# Mutational analysis of a minibinder designed against pantoate–beta-alanine ligase

The target was pantoate–beta-alanine ligase from Hyphomonas sp., an enzyme of pantothenate biosynthesis. The sequence used may represent a single domain of the protein.

Target sequence: RRAAGAMFAALHRASVRLSQGALPSDVRPEAEAHLLRSGFRSVDYVALVDQDTLAALPDDAPIPPGTARLLGAAWLGRTRLIDNLSVTR

The site consisted mainly of strand residues: Y45, A47, V49, R69, L71, L76 and the stretch from T79 to S86. It also included the target loop from Q51 to A55 and the helical residues A4 and F8. The binder was a 90-residue minibinder.

Starting binder sequence: ERYRHYLRLVSQIEPGSRVLLRFPDGSRRNATVLEKEVLSEEFGEYQIRVRDENGERYLMDLIMDVDPELYYLIAELSDGRFVKVFLRSR

Co-folded model of the target and the binder:
Amino acid sequence: RRAAGAMFAALHRASVRLSQGALPSDVRPEAEAHLLRSGFRSVDYVALVDQDTLAALPDDAPIPPGTARLLGAAWLGRTRLIDNLSVTR
Amino acid sequence: ERYRHYLRLVSQIEPGSRVLLRFPDGSRRNATVLEKEVLSEEFGEYQIRVRDENGERYLMDLIMDVDPELYYLIAELSDGRFVKVFLRSR
Repeated sequence: RRAAGAMFAALHRASVRLSQGALPSDVRPEAEAHLLRSGFRSVDYVALVDQDTLAALPDDAPIPPGTARLLGAAWLGRTRLIDNLSVTR
Repeated sequence: ERYRHYLRLVSQIEPGSRVLLRFPDGSRRNATVLEKEVLSEEFGEYQIRVRDENGERYLMDLIMDVDPELYYLIAELSDGRFVKVFLRSR
């Protein structure tokens, strides 16, 4: 119950950081740590992609102006949870 | 209701359904759904196997979209790419 909401919460917190200009290379580990603290056994990815093409965005620069998509996949016990949301800068 | 929108789109995908795949490099492929499997009803996770117009097969995990105004699903391929899956509306 609490853990399912934690996926969205971690992604949302990361999205706010990214929208404010934080680097994906800084935000991704923060989001991964958030998920692990929330009870996920492991994190498969926290991925940042272009909203239109879904191609990966560079880690070493703030997201470009416009909309990106943030996706996360992590294991809660034997279940792999996936969620996503948009990020606008 | 984003979950409800997602489930509504997923319910339109059955074996035999036609979809349009859009890959990150801009290429587009028509495909036919071969199989649909429920990975988790509790979390709304579904997997489909499709065959494109060139005979290539893809195994895809469907991802809940958070934007209810979109007419496509995002899918994860086994190689880590994300693609858009557009439902053929007729």

All structures and changes in binding described here were computed, and none was verified by experiment. A script chose the mutations, which were all made in the binder. Each mutant was compared with the parent sequence, meaning the best design up to that point.

## I74F

I74F decreased predicted affinity. In the parent sequence, I74 lay on the binder's fifth strand against target L54 and R69. The mutant could not be placed on the target with confidence, so the effect of exchanging a branched aliphatic side chain for an aromatic ring could not be traced to particular contacts.

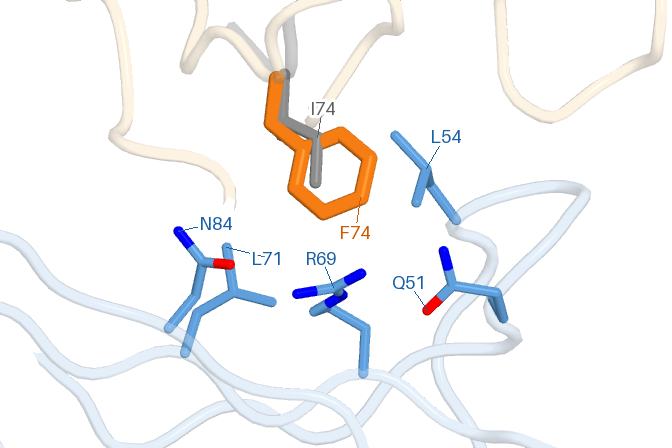
I74F is shown near target L54, R69 and L71, with the old side chain in gray, the new one in orange and target residues in blue. In every panel, a dashed line is a polar contact in that particular model; the description keeps to bonds found in a majority of the models.

## F82L

Predicted binding was reduced by F82L. From the binder's sixth strand, F82 had covered a hydrophobic patch formed by target Y45, A47, V49, L54 and L71. Leucine reached only L54 and L71. Hydrophobic character alone therefore seemed insufficient, and the breadth of the ring was probably needed to span the patch.

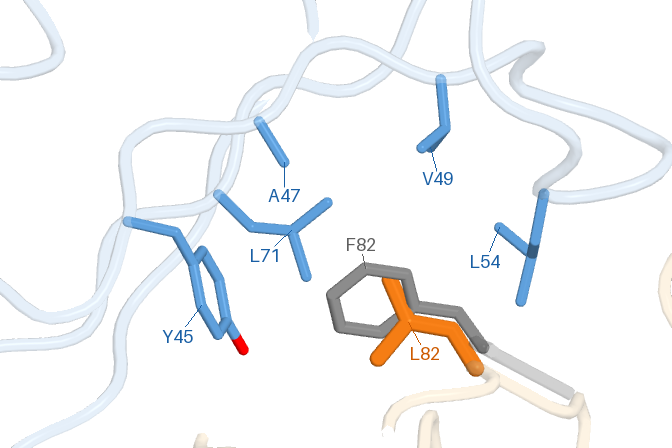
F82L is shown with target Y45, A47, V49, L54 and L71.

## M64F/L70F/K84P

The combination M64F/L70F/K84P caused a large decrease in predicted affinity, and no reliable complex was obtained. In the parent binder, loop residue M64 made a backbone hydrogen bond to target N84, while L70 only grazed target Q51 and R69. Binder K84, on the sixth strand, hydrogen-bonded to the backbone of target Q51 and D52, formed a salt bridge with D52 and lay against L54. Proline can supply neither the charge nor the hydrogen bond donors and often distorts strands, but its effect could not be separated from those of the phenylalanines.

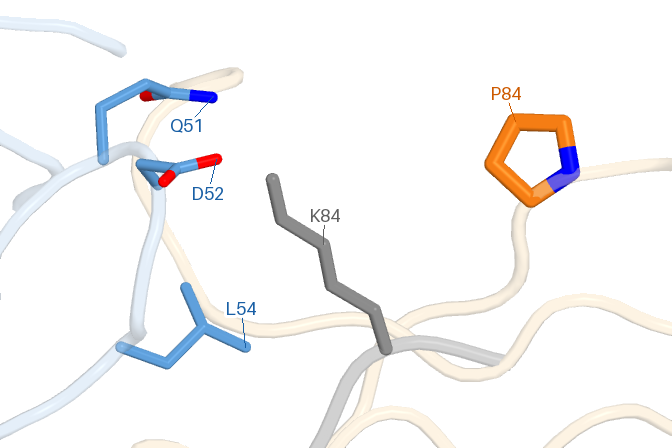
K84P is shown with target Q51, D52 and L54, with the mutant laid onto the parent's pose.

## E45P

E45P left predicted binding essentially unchanged. Binder E45, on the third strand, had hydrogen-bonded to the backbone of target I82, whereas proline made only marginal contact with target R80 and I82. Binder F43 also lost contact with target A4. Both interactions appeared dispensable in this background, and the parent sequence was kept.

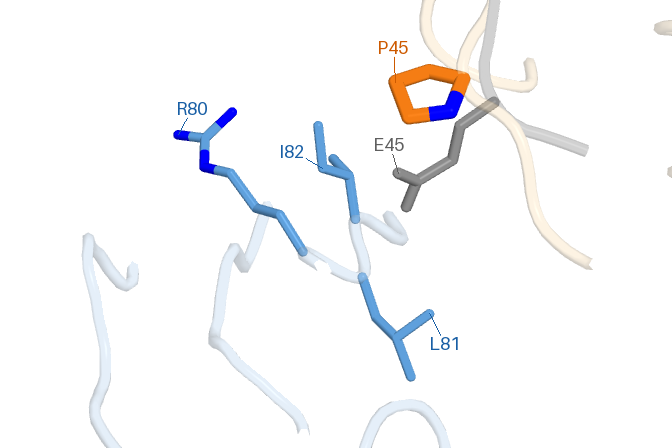
E45P is shown beside target R80, L81 and I82.

## I74V

With I74V, predicted affinity stayed about the same. The shorter side chain still met target L54 but no longer reached target R69. Elsewhere, binder F43 lost contact with target A4, and binder E45 lost its hydrogen bond to the target I82 backbone. Valine is well suited to strands and may have preserved enough packing, but it offered no advantage and was not adopted.

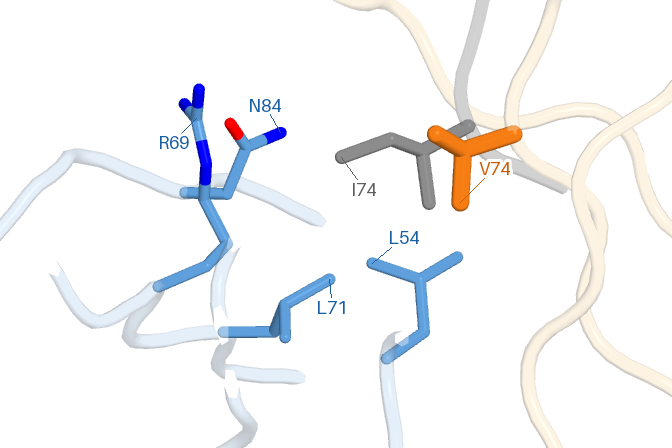
I74V is shown with target L54, R69, L71 and N84.

## F43R/V66F/F82Y

Predicted binding was greatly reduced for F43R/V66F/F82Y, whose placement on the target was uncertain. In the parent binder's loops, F43 had rested against target A4, T79 and L81, and V66 against target N84 and L85. The mutations brought a charge to a mostly nonpolar contact, enlarged residue 66 and added a hydroxyl to the ring covering the hydrophobic patch. Any of these could have contributed.

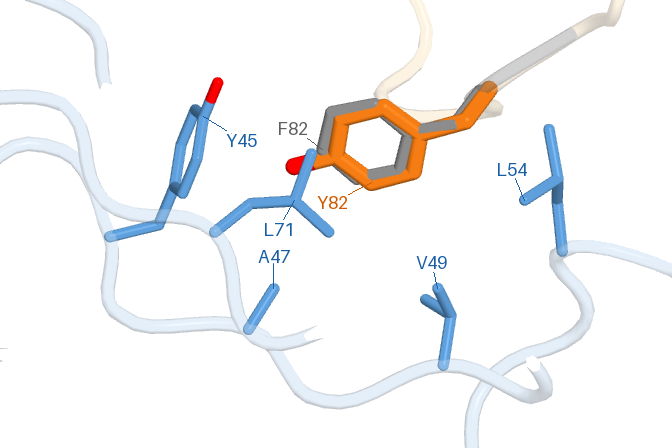
F82Y is shown with target Y45, A47, V49, L54 and L71.

## E45Y/I74F/V83K

E45Y/I74F/V83K also lowered predicted affinity sharply and gave no dependable model of the complex. It replaced the binder glutamate that bonded to the target I82 backbone, the isoleucine beside target L54 and R69, and a sixth-strand valine that scarcely contacted target L54. I74F had been unfavorable alone. The larger loss here suggested a further cost from E45Y, V83K or their combination.

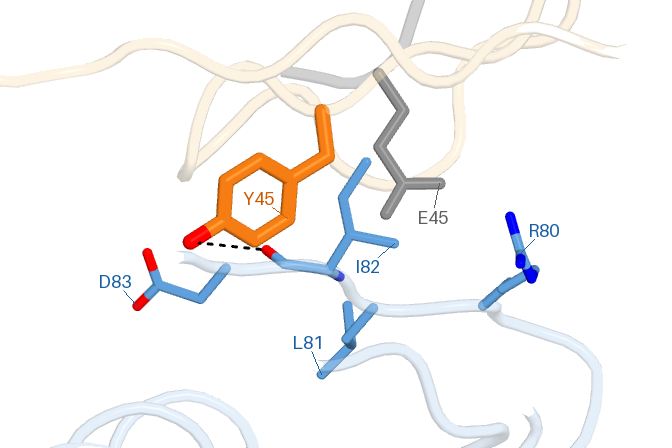
E45Y is shown near target R80, L81, I82 and D83.

## I63M

No appreciable change in predicted binding followed I63M. Methionine at this binder loop position contacted target L71, I82 and N84, just as isoleucine had, and binder D61 gained contact with target I82. The surface appeared to accept either a branched or a flexible nonpolar side chain. Isoleucine was retained.

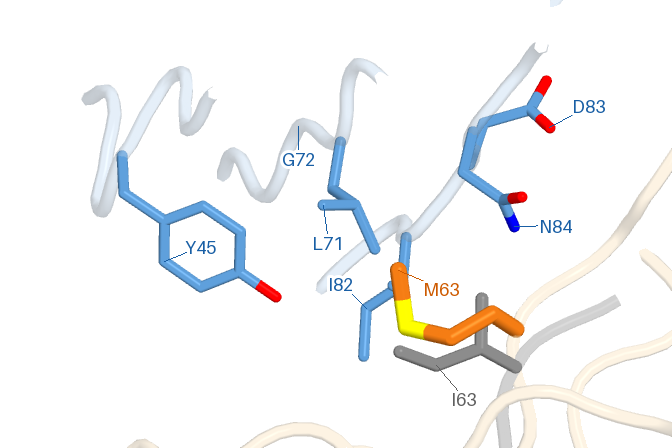
I63M is shown among target residues including L71, I82, D83 and N84.

## V66P

V66P had little effect on predicted affinity. Binder V66 had lain against target N84 and L85, while proline only brushed target D83 and N84. A new hydrogen bond between binder Y3 and target D83 may have offset the loss, or the valine contacts may have mattered little. The parent sequence remained the same.

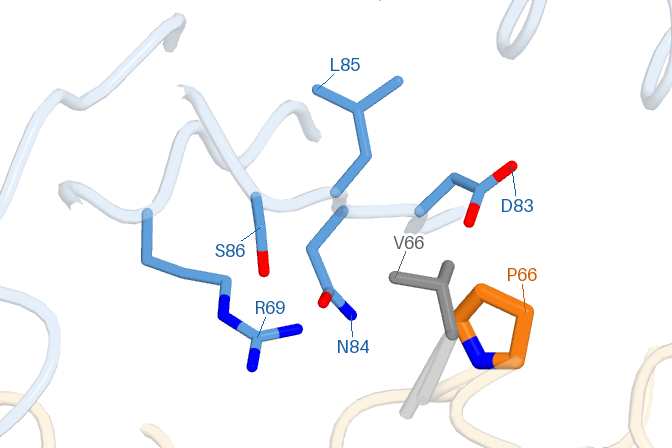
V66P is shown with target D83, N84, L85 and S86.

## D65N

D65N increased predicted affinity. The aspartate in this binder loop had made only slight contact with target R69 and N84. Asparagine lay against target D83, hydrogen-bonded to it and made a backbone hydrogen bond to target N84. Replacing a carboxylate with a neutral amide probably relieved repulsion from D83 while providing a hydrogen bond donor.

Binder E45 and M64 also gained contact with target R80 and L81, respectively, although the contact of binder F43 with target A4 and the bond from E45 to the target I82 backbone were lost. This mutant became the parent sequence.

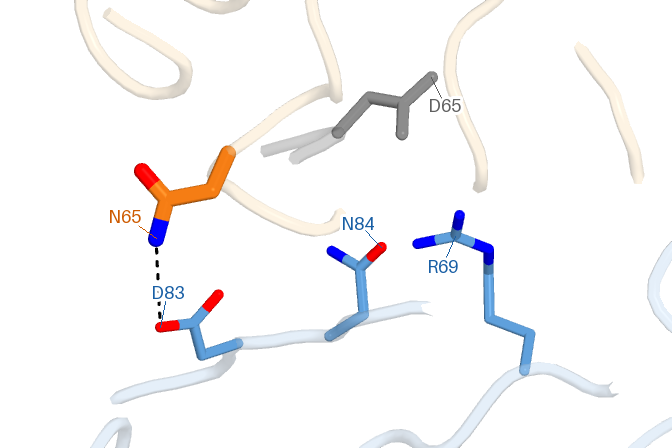
D65N is shown with target R69, D83 and N84.

## I74V

Introduced into the new parent sequence, I74V reduced predicted binding. Both isoleucine and valine contacted target L54, so the differences lay elsewhere. Contacts were lost between binder R2 and target F8, binder E45 and target R80, and binder M64 and target L81, while E45 regained its bond to the target I82 backbone. A mutation that had been neutral was now unfavorable, perhaps through a small shift in how the binder sat.

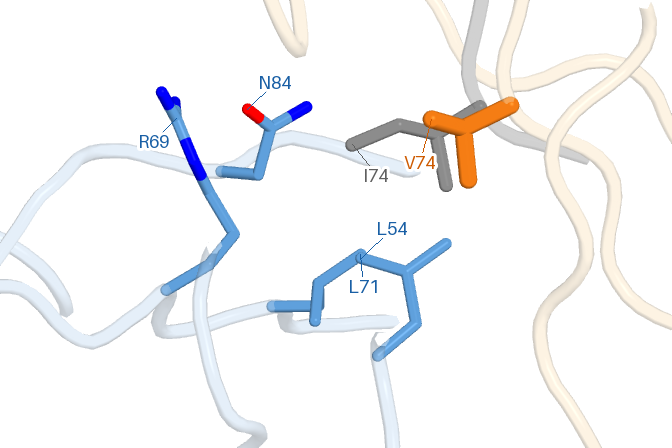
I74V is shown alongside target L54, R69, L71 and N84.

## I74F

Predicted affinity decreased when I74F was made in the same background. The ring kept contact with target L54 and extended to target R69, and binder E45 regained its bond to the target I82 backbone. However, binder N65 lost its hydrogen bond to target D83, and binder E45 and M64 lost contact with target R80 and L81. The local gain may have come at the expense of the fit along that target strand.

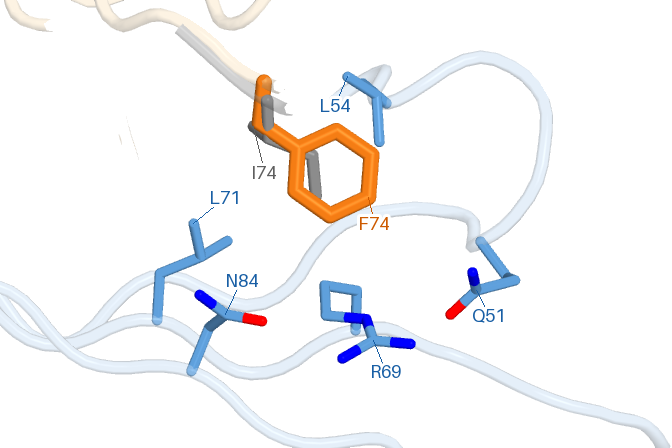
I74F is shown with target Q51, L54, R69, L71 and N84.

## I74L/F82Y/K84E

I74L/F82Y/K84E strongly reduced predicted binding, leaving the binding mode unresolved. All the replaced binder residues had contacted target L54. F82 had also covered the rest of the hydrophobic patch, and K84 had formed a salt bridge and a hydrogen bond with target D52. A glutamate there would be expected to repel D52, and the tyrosine hydroxyl might be costly to bury, but none of these mutations was tested alone.

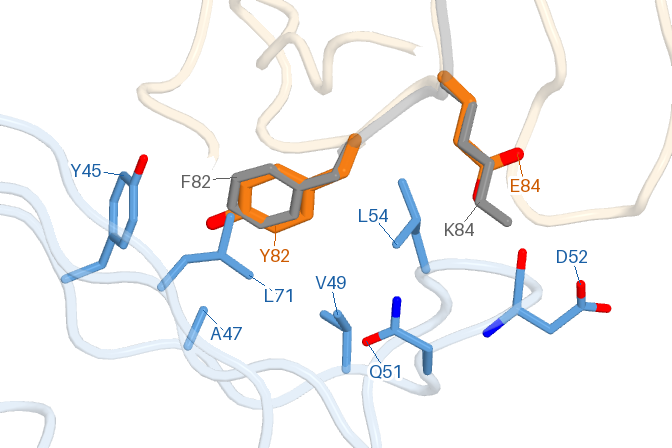
F82Y and K84E are shown with target residues including Y45, V49, D52, L54 and L71, with the mutant laid onto the parent's pose.

## M64K

Predicted binding was improved by M64K. Binder M64 had contacted target L81 and made a backbone hydrogen bond to target N84. Lysine kept that bond, gave up the L81 contact, hydrogen-bonded to the backbone of target I82 and lay along target D83. A long, positively charged donor plausibly suited the backbone carbonyl and acidic side chain there, although no salt bridge was seen.

Binder Y3 replaced N65 as a hydrogen bond partner of target D83, and binder F43 regained contact with target A4. Binder E45 shifted from target R80 to L81, and binder R2 lost a bond to the target N84 backbone. M64K was carried forward with D65N.

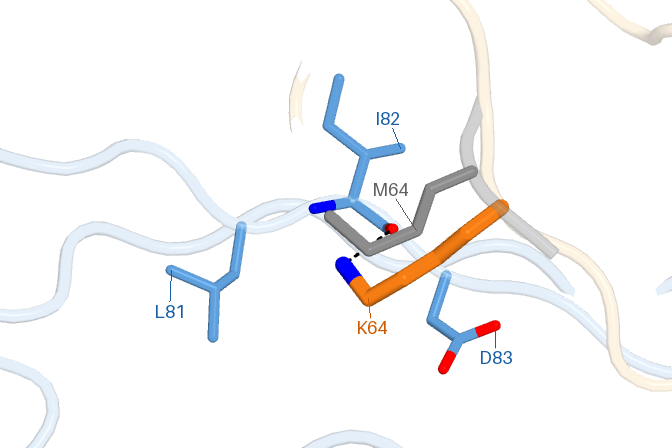
M64K is shown with target L81, I82 and D83.

## I74W

I74W left predicted affinity about where it was. Tryptophan contacted target R69 and N84 in addition to L54, but binder I63 lost contact with target N84 and binder K64 with target D83. These changes may have cancelled out. The tolerance of so large a ring argued against bulk alone as the explanation for the I74F results, although the backgrounds differed. The mutation was not kept.

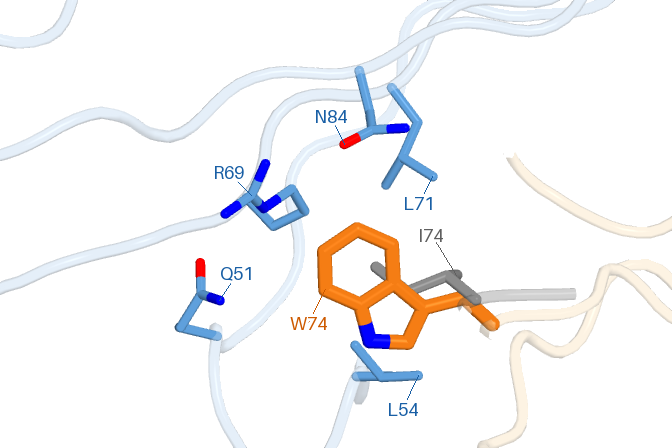
I74W is shown with target Q51, L54, R69, L71 and N84.

## P24S/V66S/L70G

The loop mutations P24S/V66S/L70G together increased predicted affinity. Binder P24 had contacted target L54 and A55, and serine retained only A55. Binder V66 by now had no persistent target contact, and its replacement only skimmed target F8 and N84. Binder residue 70 had no stable contact as either leucine or glycine.

The main gains were at unmutated binder D67, which formed a salt bridge with target R69 and hydrogen bonds to the backbone and side chain of target S86. Smaller neighbors may have let the loop bring D67 into position, but no individual mutation could be credited. All three entered the parent sequence.

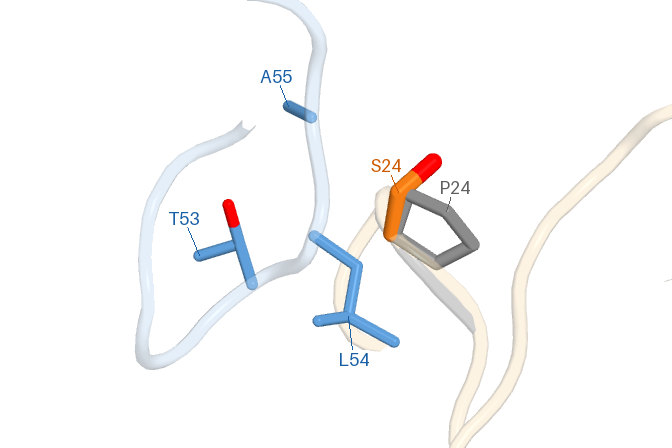
P24S is shown with target T53, L54 and A55.

## K84N

K84N lowered predicted affinity. Binder K84 had hydrogen-bonded to the backbone of target Q51 and D52. The shorter, neutral asparagine kept the D52 bond and the contact with target L54 but lost Q51. Binder E69 also lost its hydrogen bond to target Q51, and binder D67 its bonds to target S86. New interactions between binder residues 63 to 65 and target N84 apparently did not compensate, suggesting that the reach or charge of lysine helped to hold the target loop.

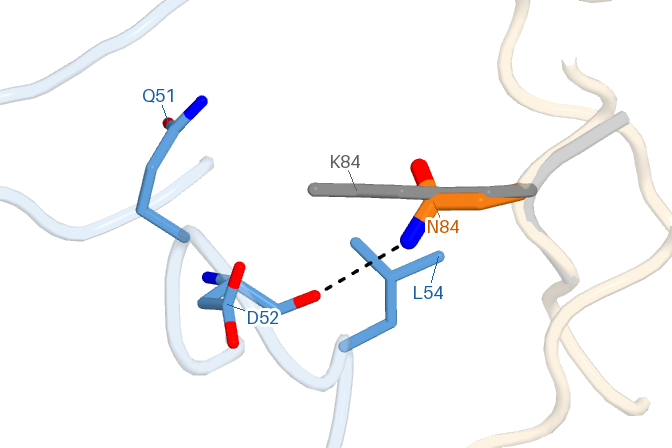
K84N is shown with target Q51, D52 and L54.

## K64P

Predicted affinity fell steeply with K64P. The backbone hydrogen bond to target N84 survived, but the lysine's bond to the target I82 backbone and its contact with target D83 did not. Binder F43 also lost contact with target L76, and binder D61 with target I82. Because methionine had been accommodated here earlier, proline probably imposed an unfavorable loop geometry in addition to removing the lysine interactions.

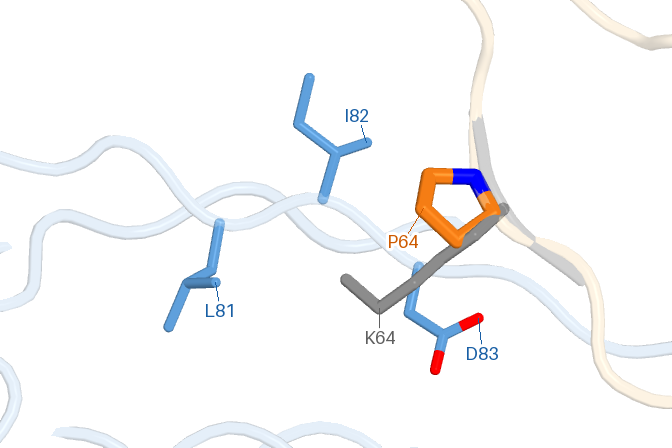
K64P is shown beside target L81, I82 and D83.

## F43K/E45R/E69F

F43K/E45R/E69F produced a large reduction in predicted binding. Binder F43 had contacted target A4, L76, T79 and L81, of which lysine kept only T79. Binder E45 had lain against target L81 and bonded to the target I82 backbone, whereas arginine merely approached the like-charged target R80. E69F removed a binder loop's hydrogen bond to target Q51.

Binder D61 and I63 also lost contacts along target I82 to N84, while binder Y72 gained a bond to target Q51 and binder K84 a contact with target D52. Lost nonpolar packing and added positive charge near target R80 were plausible causes, but they could not be separated. The parent sequence was retained.

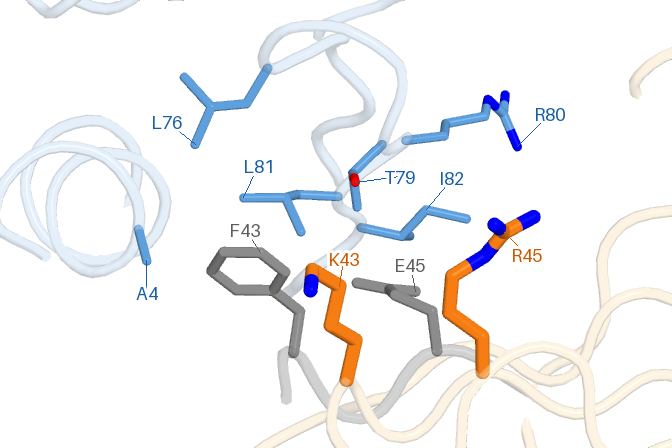
F43K and E45R are shown with target A4, L76, T79, R80, L81 and I82.

## The resulting design and the requirements of the site

The best design carried P24S/M64K/D65N/V66S/L70G. Its predicted affinity was far higher than that of the starting binder, and its interface was modelled with confidence.

Final binder sequence: ERYRHYLRLVSQIEPGSRVLLRFSDGSRRNATVLEKEVLSEEFGEYQIRVRDENGERYLMDLIKNSDPEGYYLIAELSDGRFVKVFLRSR

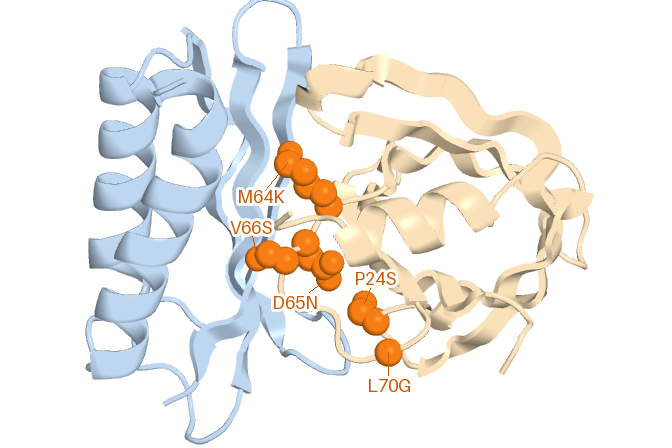
The whole final complex is shown with the target in pale blue, the binder in pale orange and the side chains that differ from the start as orange spheres.

The predictions favored a broad hydrophobic ring at binder position 82, covering target Y45, A47, V49, L54 and L71. Nonpolar side chains also suited binder position 63, where isoleucine and methionine were comparable, and position 74, where no replacement surpassed isoleucine. Binder F43 covered target A4, L76, T79 and L81, although it was only ever mutated in combination.

Around these contacts, the predictions favored complementary polar groups: lysine at binder position 84 for the backbone of target Q51 and D52, and lysine at 64 with a neutral amide at 65 near target I82 to N84. Small residues at binder positions 24, 66 and 70 were favored as a set, accompanied by the pairing of binder D67 with target R69 and S86. The final model also paired binder R22 with target D52, and binder D61 and E76 with target R80, but these residues were never varied.

The predictions argued against leucine at binder position 82, asparagine at 84, proline at 64, phenylalanine or valine at 74, and a return to aspartate at 65. With less certainty, because the evidence came from combined mutations, they also disfavored positive charge at 43, tyrosine at 82, and proline or glutamate at 84.